Scientist: The binder covers a helical face and neighbouring loops on a response regulator from Flavobacteriaceae, a surface that mixes nonpolar and charged side chains. The binder itself is an 82-residue minibinder.

The target sequence is: MKLNIMLIDDNKIDLFISKKIIEKATIDTNVRTFVRGNTAINFLKIFEKKKEHQDKFIPDVILLDINMPEMNGFQFLNEFNKLKNIREKPIKIYMLSSSTNIHDVIKVKSEKHCVDFICKPLTTQDFNTILCEFYPYLNSYDYQINPITNYFKKAL

The starting binder is: HDKRAERELRRELRRQARKHKSPALQAIFAEADKHASEVDAKKLMLLVKAMVKWSPKFTQKQLMDLLRDFWKELKEEEAAAQ

Predicted complex (target, then binder):
């Protein structure tokens, strides 16, 4: 099973790093990147029509930068909340920030669809925590974090 | 390729190598120097600066893989633009 991951960040270096961290994980993923929030929203609007849901990329996880020009991360959430059909699938949203501003952390915790806040850069440990939300067995005795790569590896 | 940008990148790599003595970062600077003439030096400089900033959170292997993957993607972008 592959996770569908949507990365939204106006900083192309941050996007590159996040994408590579995700792609090197042992769990298979499909990653789509966007440098603008409104382009990402328009992509999601394709799924508001029933006939367009069948073979399309519907994200399981959205990694969403807070500070973006034109449409910041909170404005993106406002537009996301207007979408009806895509929200039939549970979509988990994690907010990314370059800082730990307490006001942004509190605001993220109050958002309906936000799971948590991640301070950039996205690390292997951050992504492993996200994977455990989808694959709880990665917390079991049968799996260990490889000390060199910091990714899950089956023990033995 | 832009020779001025390449010279600026190599100058910056030497400056960073004097400032940051860790073996992981020294390996990164040496690897970037190898590719300075082969890709967009301005974009490579931006990546190197980001890697220095965020290096405490990544292993040397992760940093090296990131650099080589970035170099590969830059070469692919230049080929597609021609």
């Amino acid at each position: 099973m592959k996770l569908n991951i949507m990365l939204i960040d106006d900083n192309k270096i941050d996007l590159f790093i996040s994408k590579k961290i995700i792609e090197k994980a042992t769990i298979d993923t499909n990653v789509r990147t966007f440098v603008r929030g409104n382009t990402a929203i328009n992509f999601l609007k394709i799924f508001e029509k029933k006939k367009e849901h069948q073979d399309k990329f519907i994200p399981d996880v959205i990694l969403l930068d807070i500070n973006m020009p034109e449409m910041n991360g909170f404005q993106f959430l406002n537009e996301f909340n207007k979408l009806k059909n895509i929200r039939e699938k549970p979509i988990k949203i994690y907010m990314l920030s370059s800082s730990t501003n307490i006001h942004d952390v509190i605001k993220v915790k109050s958002e309906k669809h936000c799971v948590d806040f991640i301070c950039k850069p996205l690390t292997t440990q951050d992504f492993n925590t996200i994977l455990c939300e989808f694959y709880p067995y990665l917390n079991s005795y049968d799996y260990q974090i490889n000390p060199i790569t910091n990714y899950f590896k089956k023990a033995l | 390729h832009d020779k001025r940008a390449e010279r600026e990148l190599r100058r910056e790599l030497r400056r960073q190598a004097r400032k940051h003595k860790s073996p992981a970062l020294q390996a990164i600077f040496a690897e970037a120097d190898k590719h300075a003439s082969e890709v967009d030096a301005k974009k490579l400089m931006l990546l190197v600066k980001a890697m220095v900033k965020w290096s405490p959170k990544f292993t040397q292997k992760q940093l090296m893989d990131l650099l080589r993957d970035f170099w590969k993607e830059l070469k692919e972008e230049e080929a597609a633009a021609q």

How do the two meet?

Colleague: The binder uses its third and fourth helices and the loop between them. They face the target's helical residues Ile13, Asp14, Phe16, Ile17, Lys20, Ile21 and Lys24, along with its loop residues Pro121 and Thr123. All structures and outcomes here are computed predictions about that interface, not measurements.

Scientist: Call the best design so far the template, and compare each mutant with it. In the starting binder, Trp54 lies against target Asp14, Ile17 and Pro121, Phe58 against Ile17, Ile21 and Pro121, and Phe70 against Ile13 and Phe16. Does Trp54Phe + Phe58Met + Phe70Leu push affinity up or down?

Colleague: Far down, by prediction. No reliable bound arrangement emerges. All three changes trim large aromatic side chains that cover nonpolar surface, which may explain it, but this mutant cannot apportion the blame.

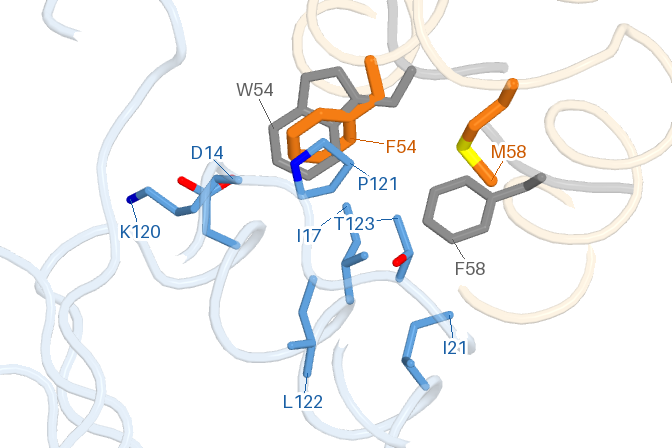
Trp54Phe + Phe58Met near target Asp14, Ile17, Ile21 and Pro121, with old side chains gray, new ones orange and target residues blue. These views use one predicted model apiece and draw its polar contacts as dashes; the text counts only contacts that most of the models share.

Scientist: Binder Lys57 rests on target Pro121 and Thr123, Gln62 grazes Thr124 and Thr149, and Asp69 touches Phe16 and Lys20 while forming a salt bridge with Lys24. How does Lys57Met + Gln62Ser + Asp69Lys affect recognition?

Colleague: Predicted recognition suffers badly, and the binder's placement becomes uncertain. Putting a positive charge beside two target lysines is a plausible cause, though the other changes may contribute.

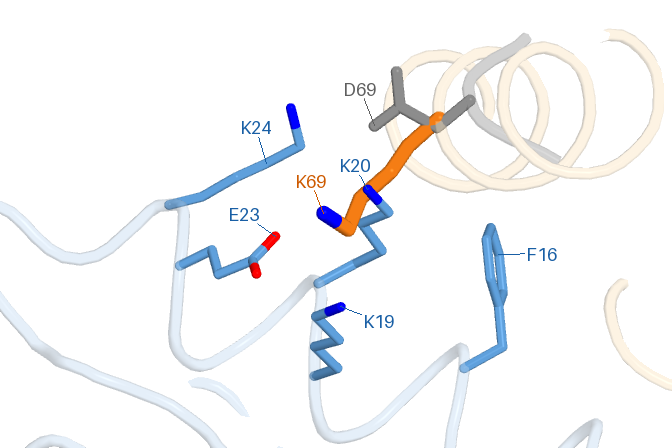
Asp69Lys, overlaid on the template's pose, near target Phe16, Lys20 and Lys24.

Scientist: Glu73, in the binder's fourth helix, leans on target Phe16 and pairs with Lys20. What does Glu73Lys do to affinity?

Colleague: It lowers predicted affinity sharply, leaving no trustworthy complex. The charge reversal probably turns an attraction to target Lys20 into a repulsion.

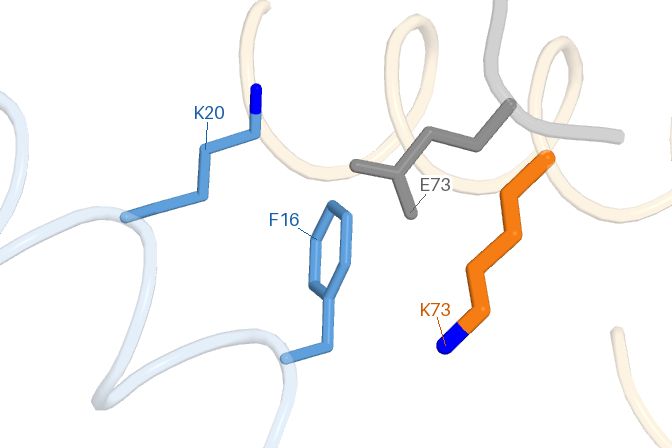
Glu73Lys beside target Phe16 and Lys20.

Scientist: Leu66, on the same binder helix, sits against target Phe16 and Lys20. Up, down or flat: how does Leu66Gly affect binding?

Colleague: Down, and by a lot in the prediction, with no clear docking position. Glycine has no side chain to bury and tends to loosen helices, so both packing and shape may suffer.

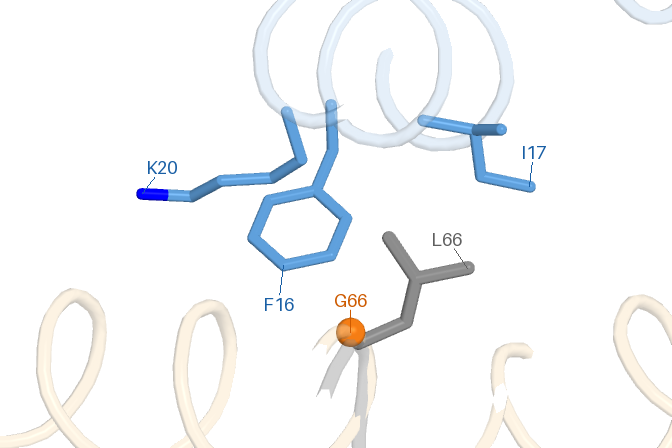
Leu66Gly, overlaid on the template's pose, near target Phe16, Ile17 and Lys20.

Scientist: Binder Phe70 covers target Ile13 and Phe16. Does Phe70Leu alone compromise recognition?

Colleague: Yes, modelled recognition is severely compromised. There are no dependable new contacts to inspect, but leucine is still nonpolar, so the ring's size or flat shape seems to matter.

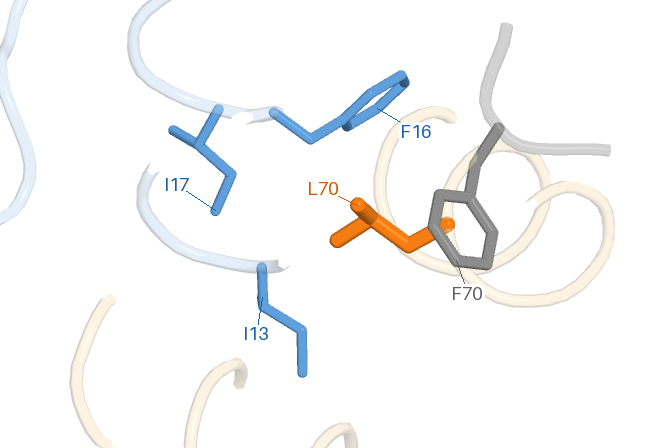
Phe70Leu beside target Ile13, Phe16 and Ile17.

Scientist: Phe58 reaches from the binder's loop to target Ile17, Ile21 and Pro121. With only Phe58Met, does the mutant bind less or more avidly than the template?

Colleague: Much less avidly, the prediction says, and it cannot be placed with confidence. Flexible methionine may fill that nonpolar patch less well than a rigid ring.

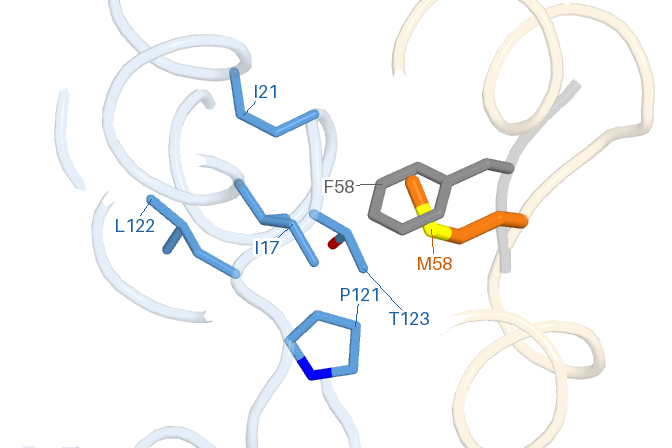
Phe58Met among target Ile17, Ile21 and Pro121.

Scientist: At that same binder position, facing the same patch, does Phe58Glu move affinity up or down?

Colleague: Steeply down in the calculation, again without a convincing complex. Burying a carboxylate among isoleucines and a proline would probably strip away its water with little in return.

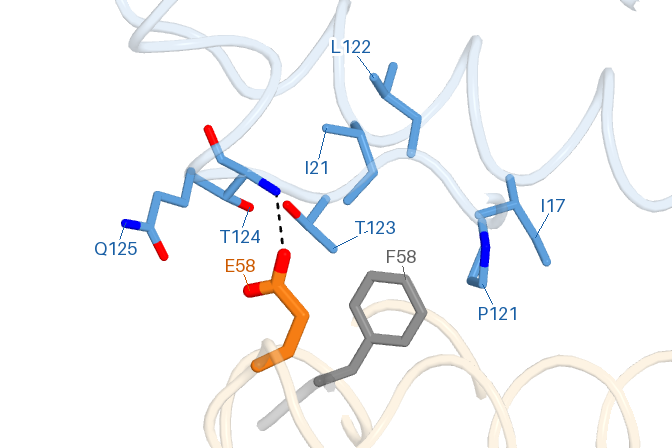
Phe58Glu near target Ile17, Ile21, Pro121 and Thr123.

Scientist: Return to binder Glu73, with its contact to target Phe16 and salt bridge to Lys20. What is the effect of Glu73Leu on recognition?

Colleague: Recognition is predicted to suffer greatly, and the binding geometry is unresolved. Leucine adds no repelling charge, so losing the salt bridge may be costly in itself.

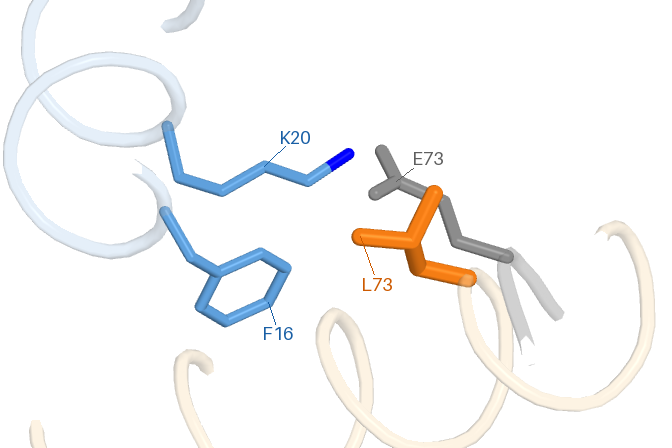
Glu73Leu beside target Phe16 and Lys20.

Scientist: And what does Glu73Tyr, replacing that same glutamate, do to affinity?

Colleague: It lowers computed affinity drastically, with no credible fit. Tyrosine could in principle stack on target Phe16, but the three replacements together suggest that this position needs a negative charge for target Lys20.

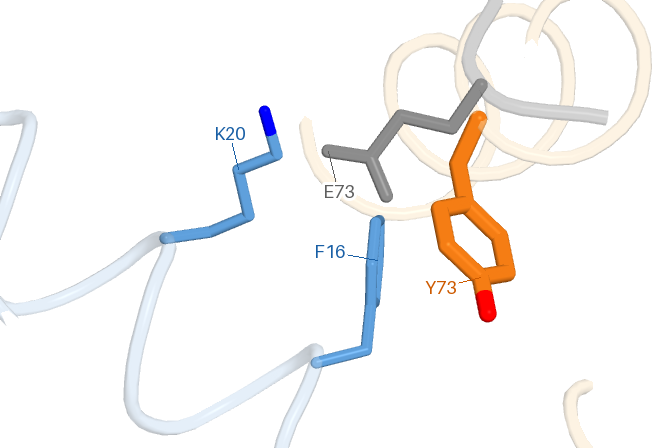
Glu73Tyr beside target Phe16 and Lys20.

Scientist: The template is still the starting binder, whose Leu47, in the third helix, touches target Ile13. Is binding up, down or flat with Leu47Phe?

Colleague: Up, by a large predicted margin, and this becomes the template. Phe47 reaches both Ile13 and Phe16 on the target. Binder Met51 and Leu66 now meet target Ile17, and binder Trp54 gains a hydrogen bond to target Asp14, although binder Phe70 loses target Ile13. Broader coverage of the nonpolar face, with some resettling nearby, is the likely benefit.

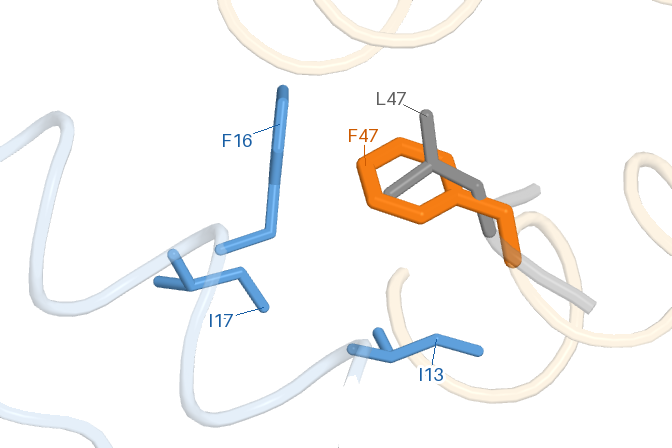
Leu47Phe beside target Ile13, Phe16 and Ile17.

Scientist: Binder Trp54 now has that hydrogen bond and lies against target Lys120 and Pro121. Does Trp54Tyr compromise recognition?

Colleague: No, predicted recognition improves, and Tyr54 joins Phe47 in the template. Tyrosine keeps the hydrogen bond and nestles against target Asp14, Ile17 and Pro121. Elsewhere, binder Asp65 gains a salt bridge to target Lys24. The smaller ring may fit better while still offering a hydrogen bond donor.

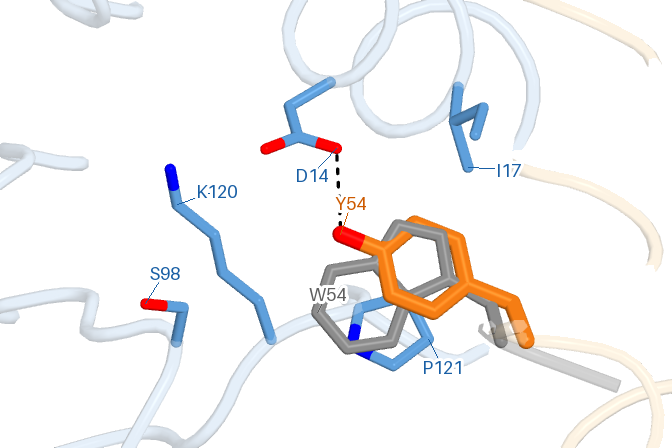
Trp54Tyr among target Asp14, Ile17, Lys120 and Pro121.

Scientist: In this template, binder Leu66 contacts target Ile17 and Lys20. Does the Leu66Phe mutant bind less or more avidly?

Colleague: About equally avidly, as modelled, so the template keeps leucine. Phenylalanine adds target Ile21 to those contacts, and binder Asp69 picks up target Phe16 and a salt bridge with Lys20. The contacts don't explain why those additions bring no clear gain.

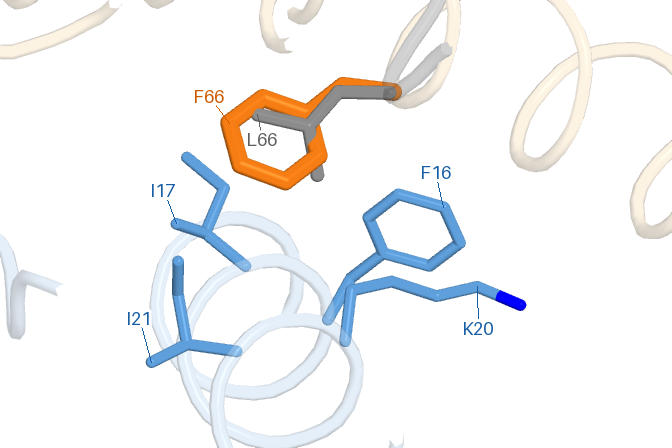
Leu66Phe near target Phe16, Ile17, Lys20 and Ile21.

Scientist: Binder Tyr54 hydrogen-bonds to target Asp14 and also covers Ile17 and Pro121. In your view, does Tyr54Glu push affinity up or down?

Colleague: Down, heavily, in the prediction, and no well-defined complex remains. Glutamate removes the ring and brings a negative charge toward target Asp14, both probably unfavorable.

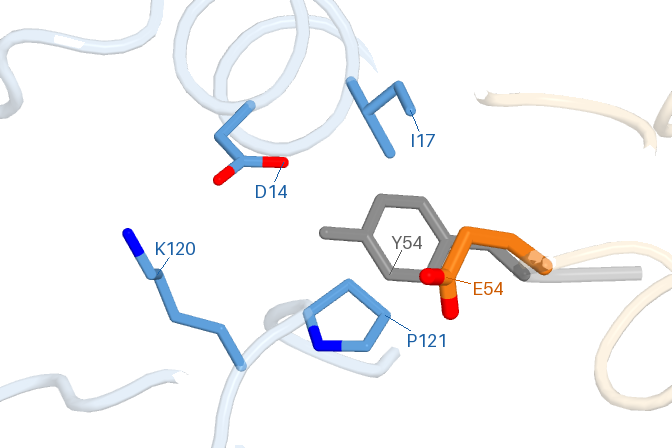
Tyr54Glu near target Asp14, Ile17, Lys120 and Pro121.

Scientist: Leu46, in the binder's third helix, only brushes target Ile13. How does Leu46Trp affect recognition?

Colleague: Predicted recognition looks essentially the same, and the change is not kept. Tryptophan finds no consistent contact with the target, so its extra bulk apparently goes unused.

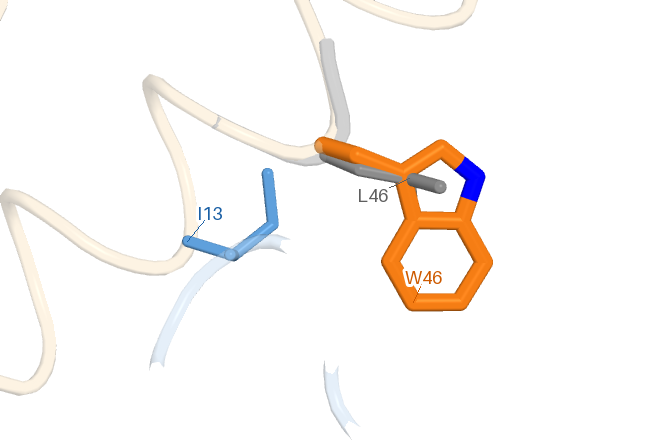
Leu46Trp near target Ile13.

Scientist: Ala30, in the binder's second helix, has no regular contact with the target. What does Ala30Asp do to affinity?

Colleague: Nothing meaningful; computed affinity holds steady and the template stays. Aspartate doesn't engage the target either, which is presumably why its charge is tolerated.

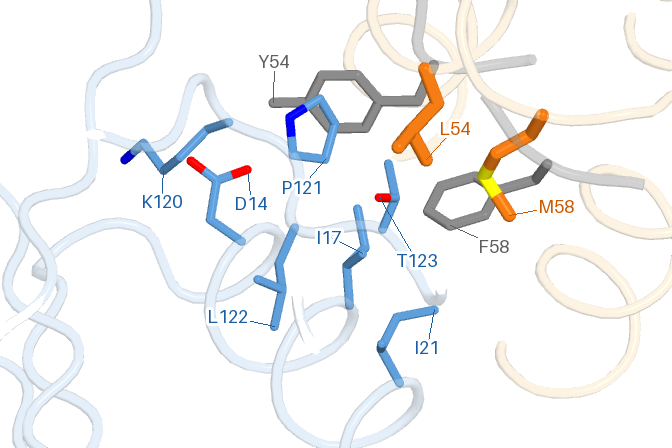
Ala30Asp, with no target residue close enough to be drawn.

Scientist: Binder Phe47 covers target Ile13 and Phe16, Tyr54 meets Asp14, Ile17 and Pro121, and Phe58 meets Ile17, Ile21, Pro121 and Thr123. Up, down or flat for Phe47Leu + Tyr54Leu + Phe58Met?

Colleague: Predicted binding is far down, with no reliable placement. Three rings disappear, along with the hydroxyl that can bond to target Asp14. Phe58Met is a suspect given its effect on the starting binder, but its share here is unknown.

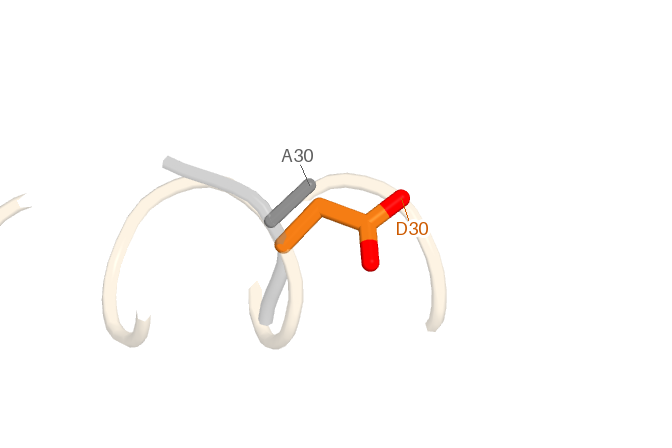
Tyr54Leu + Phe58Met near target Asp14, Ile17, Ile21 and Pro121.

Scientist: Binder Phe58 has those same contacts, Gln62 hydrogen-bonds to target Thr124, and Glu73 touches target Phe16 and pairs with Lys20. Does Phe58Met + Gln62Met + Glu73Asp compromise recognition?

Colleague: Yes, predicted recognition is compromised, so the template stands, though this time the contacts can be read. Of the ring's target partners, Met58 keeps only Pro121. Met62 trades the hydrogen bond for contact with target Ile21 and Lys24, while Asp73 loses the salt bridge and merely skims target Phe16. Binder Lys57 gains target Thr123. Aspartate may be too short despite its charge, but the three effects cannot be separated.

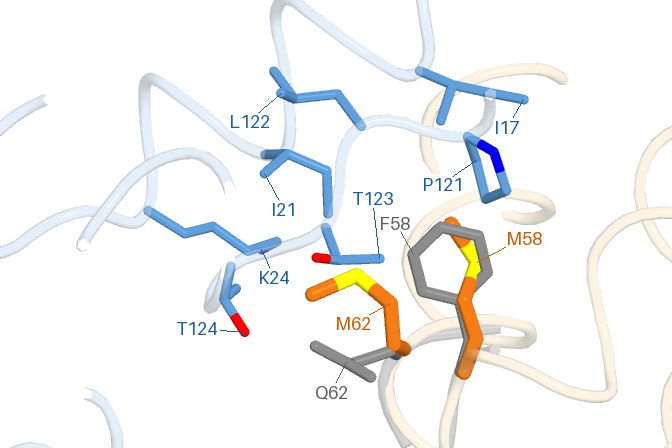
Phe58Met + Gln62Met near target Ile17, Ile21, Lys24, Pro121 and Thr124.

Scientist: Binder Phe47 rests on target Ile13 and Phe16, Met51 touches target Ile17, and Trp71, in the fourth helix, makes no consistent target contact. Does Phe47Leu + Met51Leu + Trp71Ile bind less or more avidly than the template?

Colleague: More avidly, by prediction, and all three changes enter the template. Leu47 now touches both Ile13 and Phe16 on the target, while Leu51 and Ile71 have no lasting contact with it. Binder Leu46 and Phe70 both gain contact with target Ile13. The helices may settle differently, though no single change can take the credit. Position 47 may therefore depend more on reaching target Phe16 than on being aromatic.

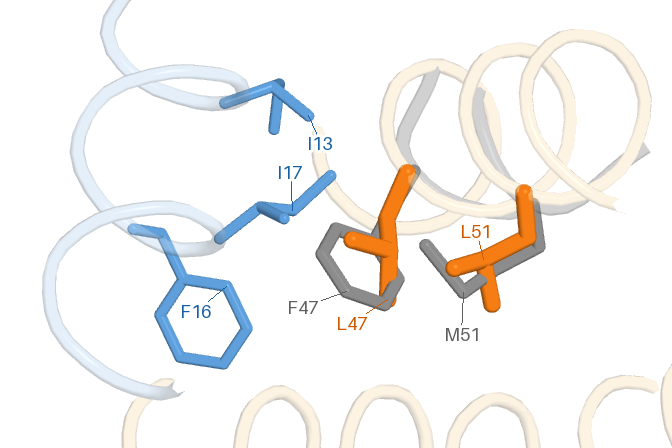
Phe47Leu + Met51Leu beside target Ile13, Phe16 and Ile17.

Scientist: Which design comes out best overall?

Colleague: That one, which differs from the start by Met51Leu + Trp54Tyr + Trp71Ile, since position 47 is leucine again. It is predicted to bind far better than the start, with a confidently modelled interface.

Its sequence is: HDKRAERELRRELRRQARKHKSPALQAIFAEADKHASEVDAKKLMLLVKALVKYSPKFTQKQLMDLLRDFIKELKEEEAAAQ

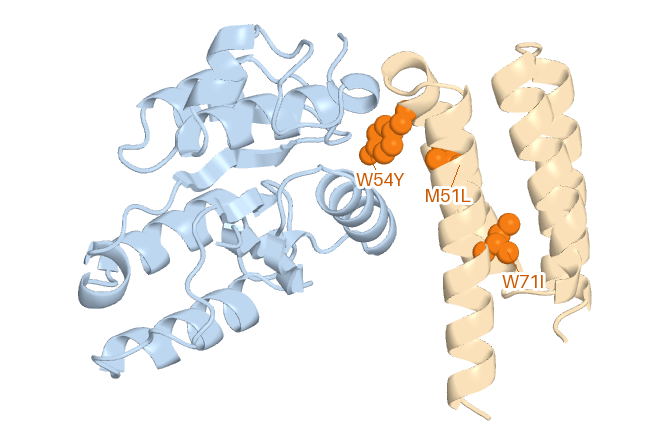
The whole final complex, with the target pale blue, the binder pale orange and side chains that differ from the start as orange spheres.

Scientist: So what does this target want from a binder?

Colleague: The predictions favor a well-covered nonpolar centre. That means binder Phe58 against target Ile17, Ile21 and Pro121, and binder Phe70 against target Ile13 and Phe16. Binder position 47 does well reaching that same pair, with phenylalanine or leucine depending on its surroundings, and position 66 accepts either. At binder position 54, tyrosine is the best of those tried, combining a ring with a hydrogen bond to target Asp14.

Around that centre, they favor acidic partners for the target's lysines, most clearly binder Glu73 for Lys20. Binder Asp65 and Asp69 pair with target Lys24, and binder Gln62 bonds to target Thr124, though their individual worth is untested. Extra bulk at binder position 46 or a charge at 30 brings no predicted gain. The predictions argue against replacing the rings at 58 and 70, putting glutamate at 54 or 58, using glycine at 66, or giving up the negative charge at 73.